The target is a Nudix hydrolase domain-containing protein from Spirosomataceae, or possibly one domain of it. Its binding site combines an N-terminal helix, the face of several strands and the surrounding loops.

Target sequence: MTDNLQQEIARKYGNKIRVRVCGCLLKDGKILLLRHEGIGPKGHYWNVPGGQPEKGESLKKALLREFEEETHLNVKIGGLLCQREFIQPPLHAIEFYFEVSFLGGEAKLGSDPENVVILSQLKWFSEAEFEQIDPESKPDFLKEYIQFG

Starting minibinder, 83 residues: GGGINLSPAQEEYIRRVAEKARENPEELDRYIMELFDFFFSRFAHLSPELQMMALPQFIDSVEELTGDEALVERMREVLRELQ

Co-folded model of the target and the binder:
Amino acid sequence: MTDNLQQEIARKYGNKIRVRVCGCLLKDGKILLLRHEGIGPKGHYWNVPGGQPEKGESLKKALLREFEEETHLNVKIGGLLCQREFIQPPLHAIEFYFEVSFLGGEAKLGSDPENVVILSQLKWFSEAEFEQIDPESKPDFLKEYIQFG
Amino acid sequence: GGGINLSPAQEEYIRRVAEKARENPEELDRYIMELFDFFFSRFAHLSPELQMMALPQFIDSVEELTGDEALVERMREVLRELQ
Repeated sequence: MTDNLQQEIARKYGNKIRVRVCGCLLKDGKILLLRHEGIGPKGHYWNVPGGQPEKGESLKKALLREFEEETHLNVKIGGLLCQREFIQPPLHAIEFYFEVSFLGGEAKLGSDPENVVILSQLKWFSEAEFEQIDPESKPDFLKEYIQFG
Repeated sequence: GGGINLSPAQEEYIRRVAEKARENPEELDRYIMELFDFFFSRFAHLSPELQMMALPQFIDSVEELTGDEALVERMREVLRELQ
């Protein structure tokens, strides 16, 4: 059993390349980020809304759903900004980052009880505020693709 | 905290799995698998990058909650061997 534990974890969680869709929503020169509490060397991580497409769901439809679930916002999904590969065994993922436009609503954290312990805050960041976030606590690579206006 | 944030129910689950592992040392790896299953299912919503950032912190939380050095050292060994 001991010799197989690493193999079983890799088989169960590393058997597929995962797809994620992520959205860079800009409104009035600010990007919307979600605070993940207790993760990373600074005790938090600010990320864009996003998640995994369901089987049969297009990338843009998945991102619309994730925005509604996580932020309660009505949005329009625009063009692809970039793609990113994440490979750290046992995990392998391909992530697609889209431009997102505001259509309506007030941003509020999703109310899923399973996620309340981790997701703690939703905030709009100006370019200066985004830059002030510690690089280890944000998707810093997005600075090359986001146009705050 | 030094570990990842967990609800009281999640903390109690971890303590109970660790207790079972101590009571059944010949099945240690089975209970370690239960803890990895718990982590990956509970944090499935996080991006893979955040999951891998959080995984060592989860093991730190297991250490804080249980004080079980043998369990935690085995979990850390498994994580190292995966990578």

Structures and outcomes alike are computed rather than measured, with each effect inferred by comparing predicted interfaces. Mutations always refer to the binder, and each candidate is judged against the working design, the best one so far.

What does p.Leu6Ile + p.Gln83Glu do to loop residues that only graze the target, Leu6 at its Val117 and Gln83 at its Gln88 and Pro89? Computed binding goes down. Ile6 has no steady contact, Glu83 still grazes the same pair, and binder Gln57 loses its hydrogen bond to the backbone of target Gly38. Neither mutation can be blamed separately.

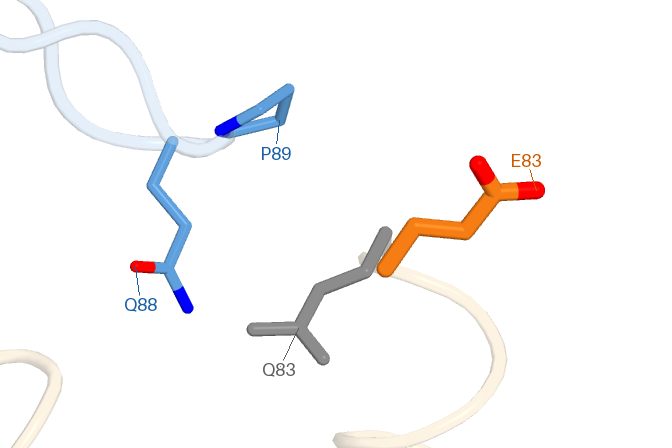
The p.Gln83Glu site near target Gln88 and Pro89, with the old side chain gray, the new one orange and target residues blue. Throughout, dashed lines are the polar contacts of just the one model drawn; only those that persist from model to model count as bonds in the text.

What comes of p.Asn5Arg, where the loop asparagine brushes target Glu37, Gly38 and Val117? Predicted binding holds level. Arg5 packs against Glu37, while binder Met53 loses contact with target Gly40, perhaps an even exchange.

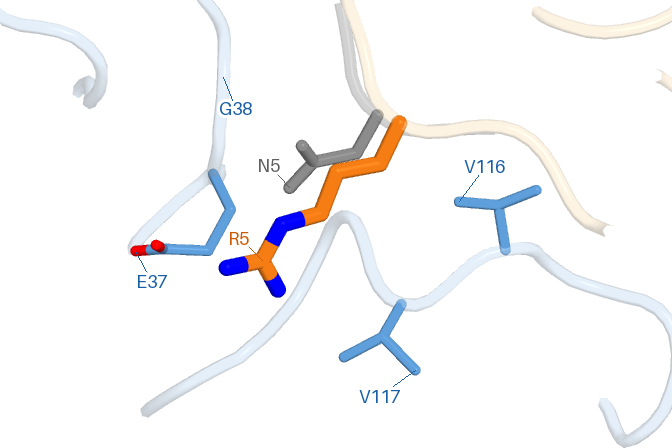
The p.Asn5Arg site with target Glu37, Gly38, Val116 and Val117.

How does p.Pro48Ala fare at the start of helix 3, where proline rests on target Arg20, Phe86, Leu91 and Ala93? The modelled interface improves, and this becomes the working design. Ala48 keeps Phe86 and Leu91. Binder Arg42 gains a salt bridge to target Glu114, the binder's His45 backbone hydrogen-bonds to target Arg20, and binder Gln51 trades packing on Leu91 for a hydrogen bond to target Arg18. Removing the rigid ring may let this stretch settle more comfortably.

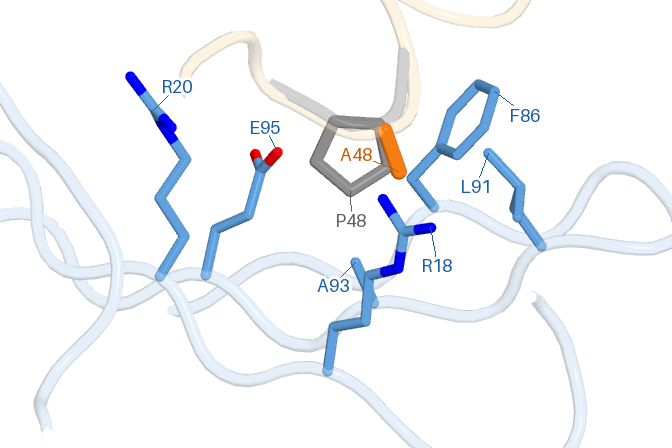
The p.Pro48Ala site with target Arg18, Arg20, Phe86, Leu91, Ala93 and Glu95.

Does p.Ile32Val matter in helix 2, where isoleucine leans on target Leu5? Computed binding hardly moves. Valine reaches the same leucine, so the extra carbon seems dispensable.

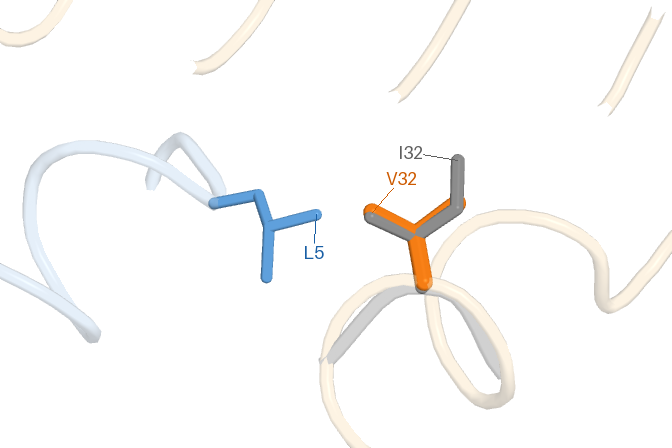
The p.Ile32Val site beside target Leu5.

What about p.Ala44Gly, at a loop position with no steady target contact? The modelled interface rates about the same. Gly44 skims target Arg18 and Gln52. Binder Gln51 regains target Leu91 as binder Phe40 loses it, and the bridge to target Glu114 and binder Leu46's packing on target Ile39 disappear.

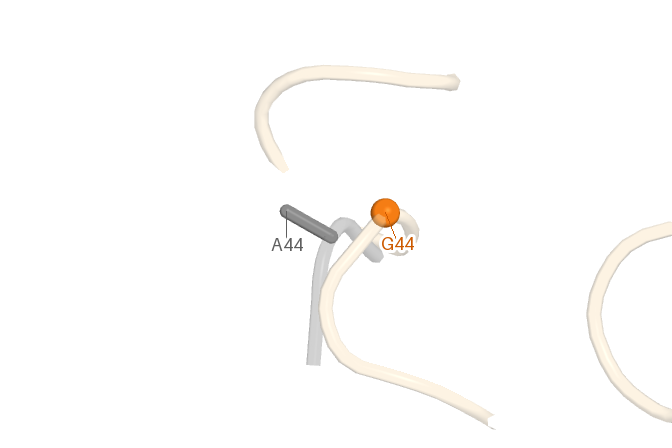
The p.Ala44Gly site, with no target residue near enough to draw.

Helix 2 carries Asp37, salt-bridged to target Lys12 and hydrogen-bonded to target Tyr13, and Arg42, bridged to target Glu114; what follows from p.Asp37Asn + p.Arg42Phe? The pair is predicted to diminish binding. Asn37 hydrogen-bonds to Lys12 and Tyr13, and Phe42 packs on target Ile118, but both charge pairs are gone. That is a plausible cost, though the mutations are not tested apart.

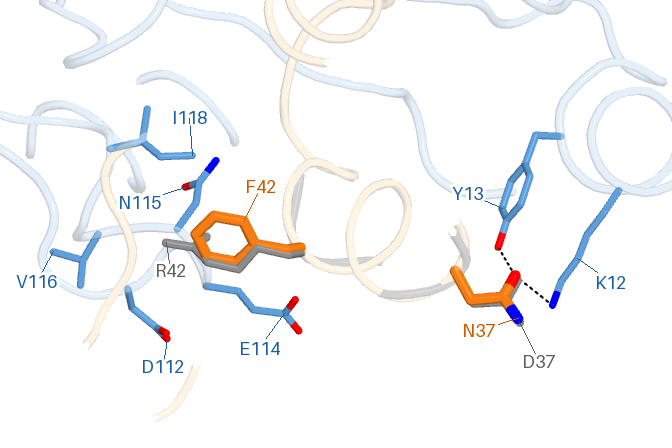
The p.Asp37Asn + p.Arg42Phe sites with target Lys12, Tyr13, Glu114 and Ile118 among their neighbours.

How does p.Asn5Arg behave now that the asparagine hydrogen-bonds to the backbone of target Val117? Again, computed binding is essentially unchanged. Arginine swaps that bond for packing on target Glu37, and binder Arg42 loses its salt bridge.

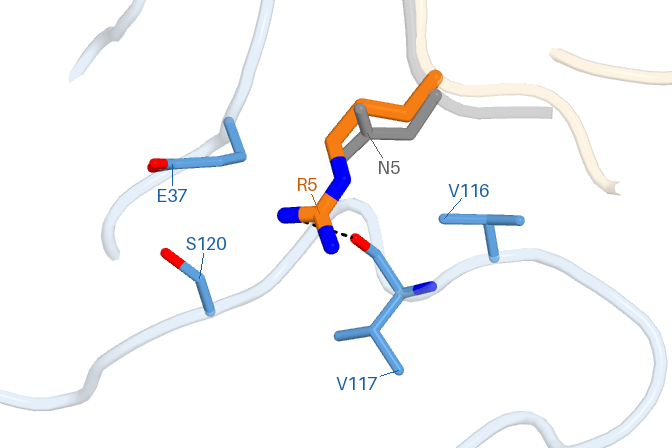
The p.Asn5Arg site with target Glu37, Val116, Val117 and Ser120.

What happens with p.Glu49Asp in helix 3, where glutamate lies against target Phe86? The modelled interface deteriorates. Asp49 still touches Phe86, but the shorter side chain puts its negative charge near target Glu95, where repulsion is likely. Binder Gln51 also gives up its bond to target Arg18 for packing on target Leu91.

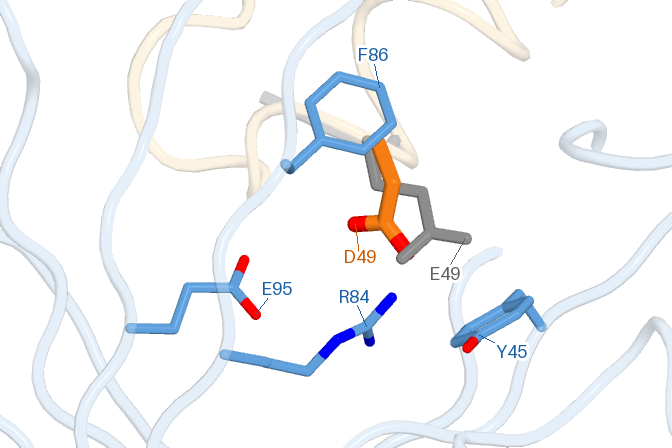
The p.Glu49Asp site with target Tyr45, Arg84, Phe86 and Glu95.

What is the effect of p.Phe43Tyr, on a helix 2 ring that meets target Ile118? Predicted binding stays about where it was. Tyrosine keeps the contact, suggesting that the hydroxyl is tolerated but adds little.

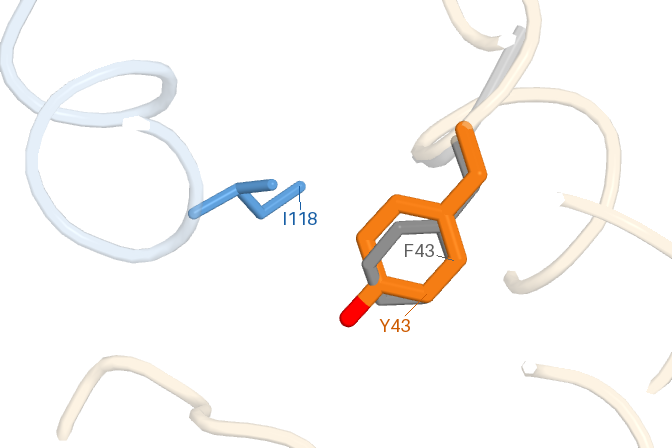
The p.Phe43Tyr site beside target Ile118.

Also in helix 2, Asp29 touches target Leu5 and Phe40 lies against target Tyr13 and Leu91; how does p.Asp29His + p.Phe40Tyr turn out? Computed binding goes down sharply. His29 keeps Leu5, adds target Asn4 and hydrogen-bonds to target Glu8, while Tyr40 keeps Tyr13 but loses Leu91. A hydroxyl may sit poorly in this largely nonpolar spot, though either mutation could be responsible.

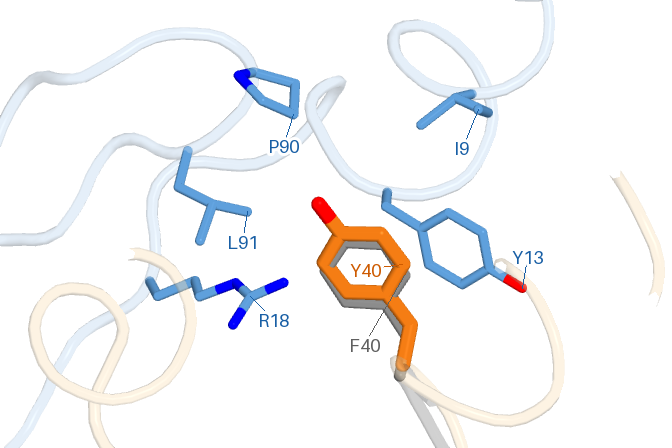
The p.Phe40Tyr site with target Ile9, Tyr13, Arg18, Pro90 and Leu91.

What does p.Gln10Asp + p.Phe40Tyr + p.Glu49Gln + p.Leu50Phe bring? In helix 1, Gln10 grazes target Glu114 and Val116; Phe40 meets target Tyr13 and Leu91, Glu49 target Phe86, and Leu50 target His36, Ile39 and Tyr45. The modelled interface deteriorates severely, and the binder can no longer be placed reliably. Tyr40 recurs and Phe50 could crowd its niche, but there are no dependable contacts to check either idea.

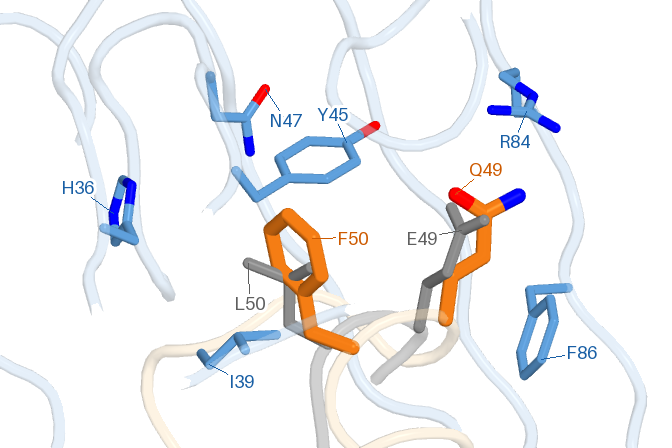
The p.Glu49Gln + p.Leu50Phe sites with target His36, Ile39, Tyr45, Asn47, Arg84 and Phe86.

Does p.Gly3Thr make a difference, where the loop just reaches target Gly38? Computed binding is much the same. Threonine touches Gly38 just as lightly, and binder Arg42 exchanges its salt bridge with target Glu114 for a bond to that residue's backbone.

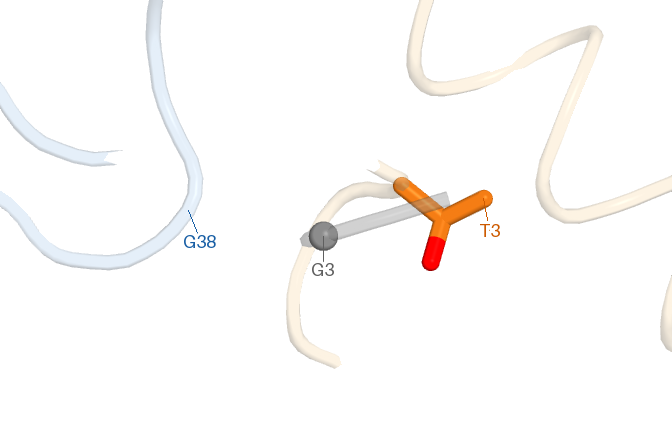
The p.Gly3Thr site beside target Gly38.

What results from p.Gly3Arg + p.Ile4Val + p.Asn5Arg + p.Ser41Gly? Gly3 skims target Gly38, Ile4 skims Gly38 and Ile39, Asn5 bonds to the target's Val117 backbone, and Ser41 in helix 2 has no steady partner. Together they are predicted to boost binding, and all are carried forward. Arg5 packs on Val117 and salt-bridges target Glu37, Arg3 and Val4 only brush Gly38, Gly41 stays clear, and the bridge to target Glu114 lapses. The new charge pair may help, but p.Asn5Arg alone was neutral twice, so the credit belongs to the combination.

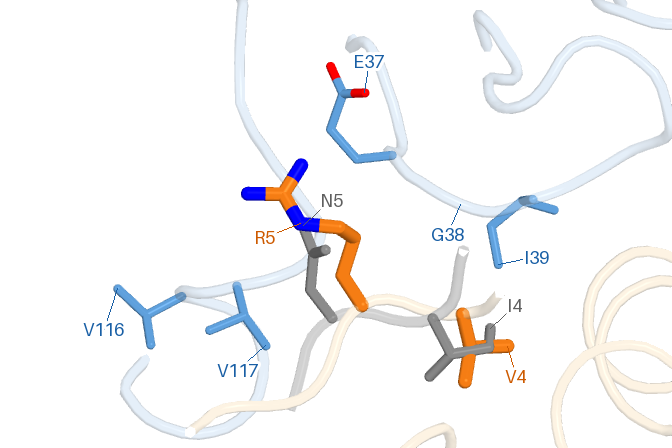
The p.Ile4Val + p.Asn5Arg sites with target Glu37, Gly38, Ile39, Val116 and Val117.

Where does p.Gly2Ala + p.Arg3Gly + p.Gln51Ile + p.Glu81Arg lead? Gly2 has no steady contact, Arg3 grazes target Gly38, Gln51 bonds to target Arg18, and Glu81 in helix 4 packs on target Gln6 near the like-charged target Asp3. Predicted binding shows no real change. Ile51 trades the hydrogen bond for packing on target Leu91, which binder Phe40 loses, and Arg81 bridges to Asp3. Gains and losses may cancel.

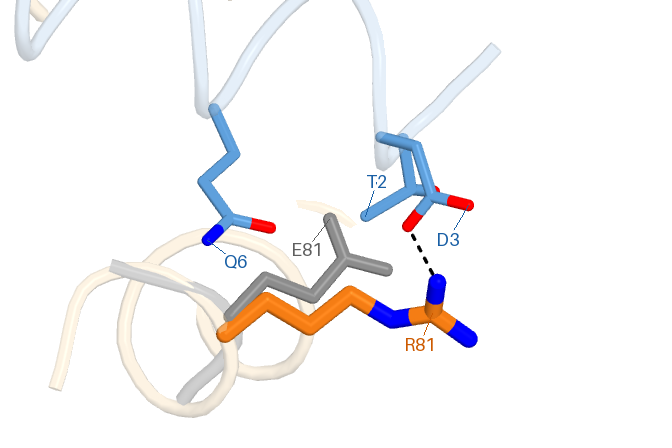
The p.Glu81Arg site with target Thr2, Asp3 and Gln6.

And p.Ala44Gly + p.Glu81Leu, with Ala44 still off the target and Glu81 still beside its Gln6 and Asp3? Computed binding goes up, and both mutations join the working design. Gly44 makes no steady contact, Leu81 packs on Asp3 and Gln6, and binder Arg74 gains a salt bridge to Asp3, although binder Asp29 now lies near that same negative charge. Replacing a repelled acid with nonpolar packing is a likely benefit, since p.Ala44Gly was neutral earlier, but Leu81 is not tested alone.

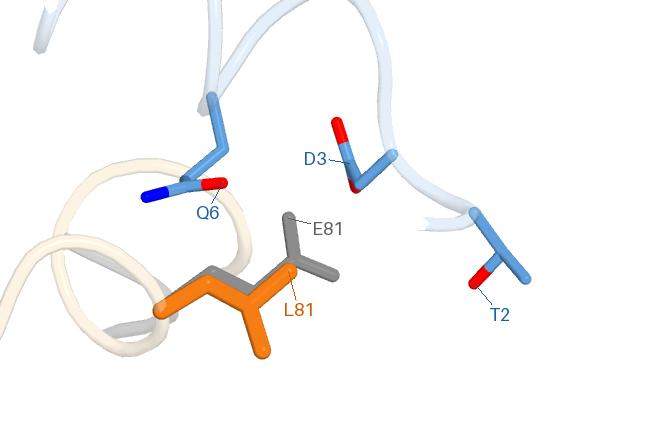
The p.Glu81Leu site with target Thr2, Asp3 and Gln6.

What does p.Arg5Tyr change, with the arginine now simply resting on target Glu37? The modelled interface is no better or worse. Tyrosine packs on target Val117 instead, so this loop position seems to accept either partner.

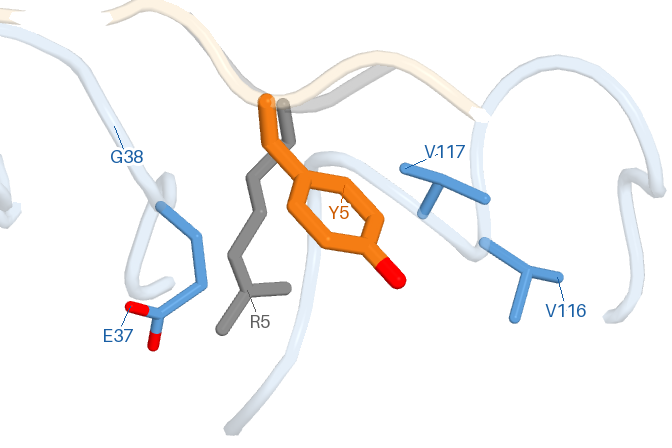
The p.Arg5Tyr site with target Glu37, Gly38, Val116 and Val117.

How does the binder respond to p.Asp37Val + p.Arg42Asn + p.Leu46His + p.Met52Phe? Asp37 holds target Lys12 and Tyr13, Arg42 again bridges target Glu114, loop residue Leu46 brushes target Arg20, His36 and Ile39, and Met52 in helix 3 nestles among target Phe86, Gln88, Pro90 and Leu91. Computed binding falls steeply, leaving no trustworthy binding position. Lost charge pairs and a rigid ring in place of flexible methionine could both contribute, but their effects cannot be separated.

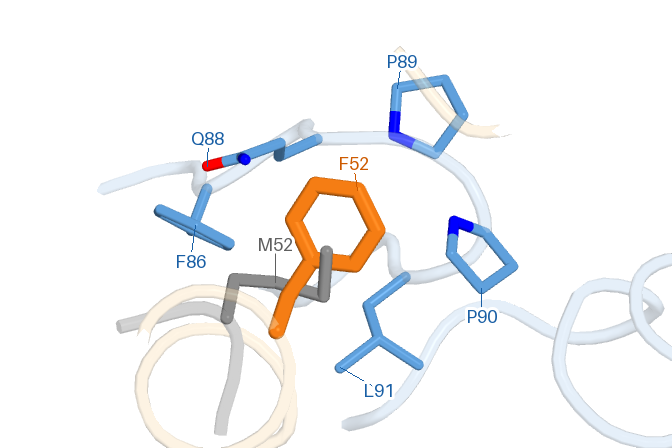
The p.Met52Phe site, laid onto the earlier design's pose, with target Phe86, Gln88, Pro89, Pro90 and Leu91.

The best design overall carries p.Gly3Arg + p.Ile4Val + p.Asn5Arg + p.Ser41Gly + p.Ala44Gly + p.Pro48Ala + p.Glu81Leu. Its modelled interface is confident and far better than the starting one.

Final sequence: GGRVRLSPAQEEYIRRVAEKARENPEELDRYIMELFDFFFGRFGHLSAELQMMALPQFIDSVEELTGDEALVERMREVLRLLQ

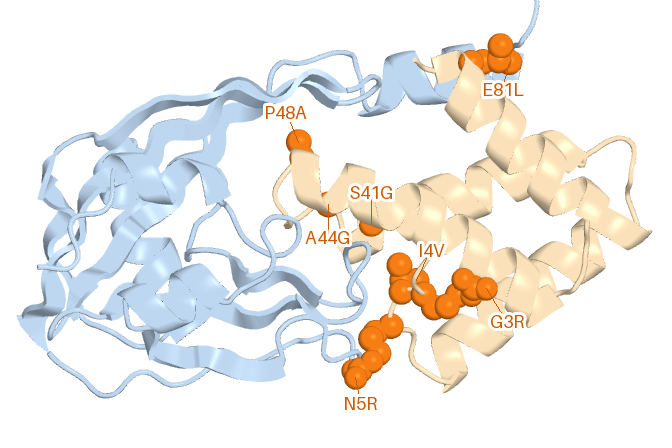
The final complex, with the target pale blue, the binder pale orange and side chains that differ from the start as orange spheres.

What, then, does this target want from a binder? The predictions favor nonpolar side chains along its N-terminal helix, where binder Ile32, Met33, Phe36, Val78 and Leu82 cover the surface around target Leu5, Gln6 and Ile9. Binder Phe40, a small Ala48 and a flexible Met52 surround target Leu91, while Leu50 and Met53 meet target Ile39 and Tyr45, and an aromatic ring at binder position 43 covers target Ile118. Several of these positions are never mutated, so their support comes from contacts alone.

Among polar contacts, the predictions favor keeping binder Asp37 against target Lys12 and Tyr13, and binder Gln57 against the backbone of target Gly38 and Gly40. Binder Arg42 suits target Glu114, though that bridge often lapses without a predicted penalty. Near target Asp3, leucine at binder position 81 appears preferable to glutamate, and binder positions 3 and 5 are forgiving.

The predictions argue against aspartate at binder position 49, close to target Glu95, and favor alanine over proline at 48. With less certainty, because these changes only come in groups, they also argue against tyrosine at 40, bulky rings at 50 or 52, and removing the charges at 37 and 42 together.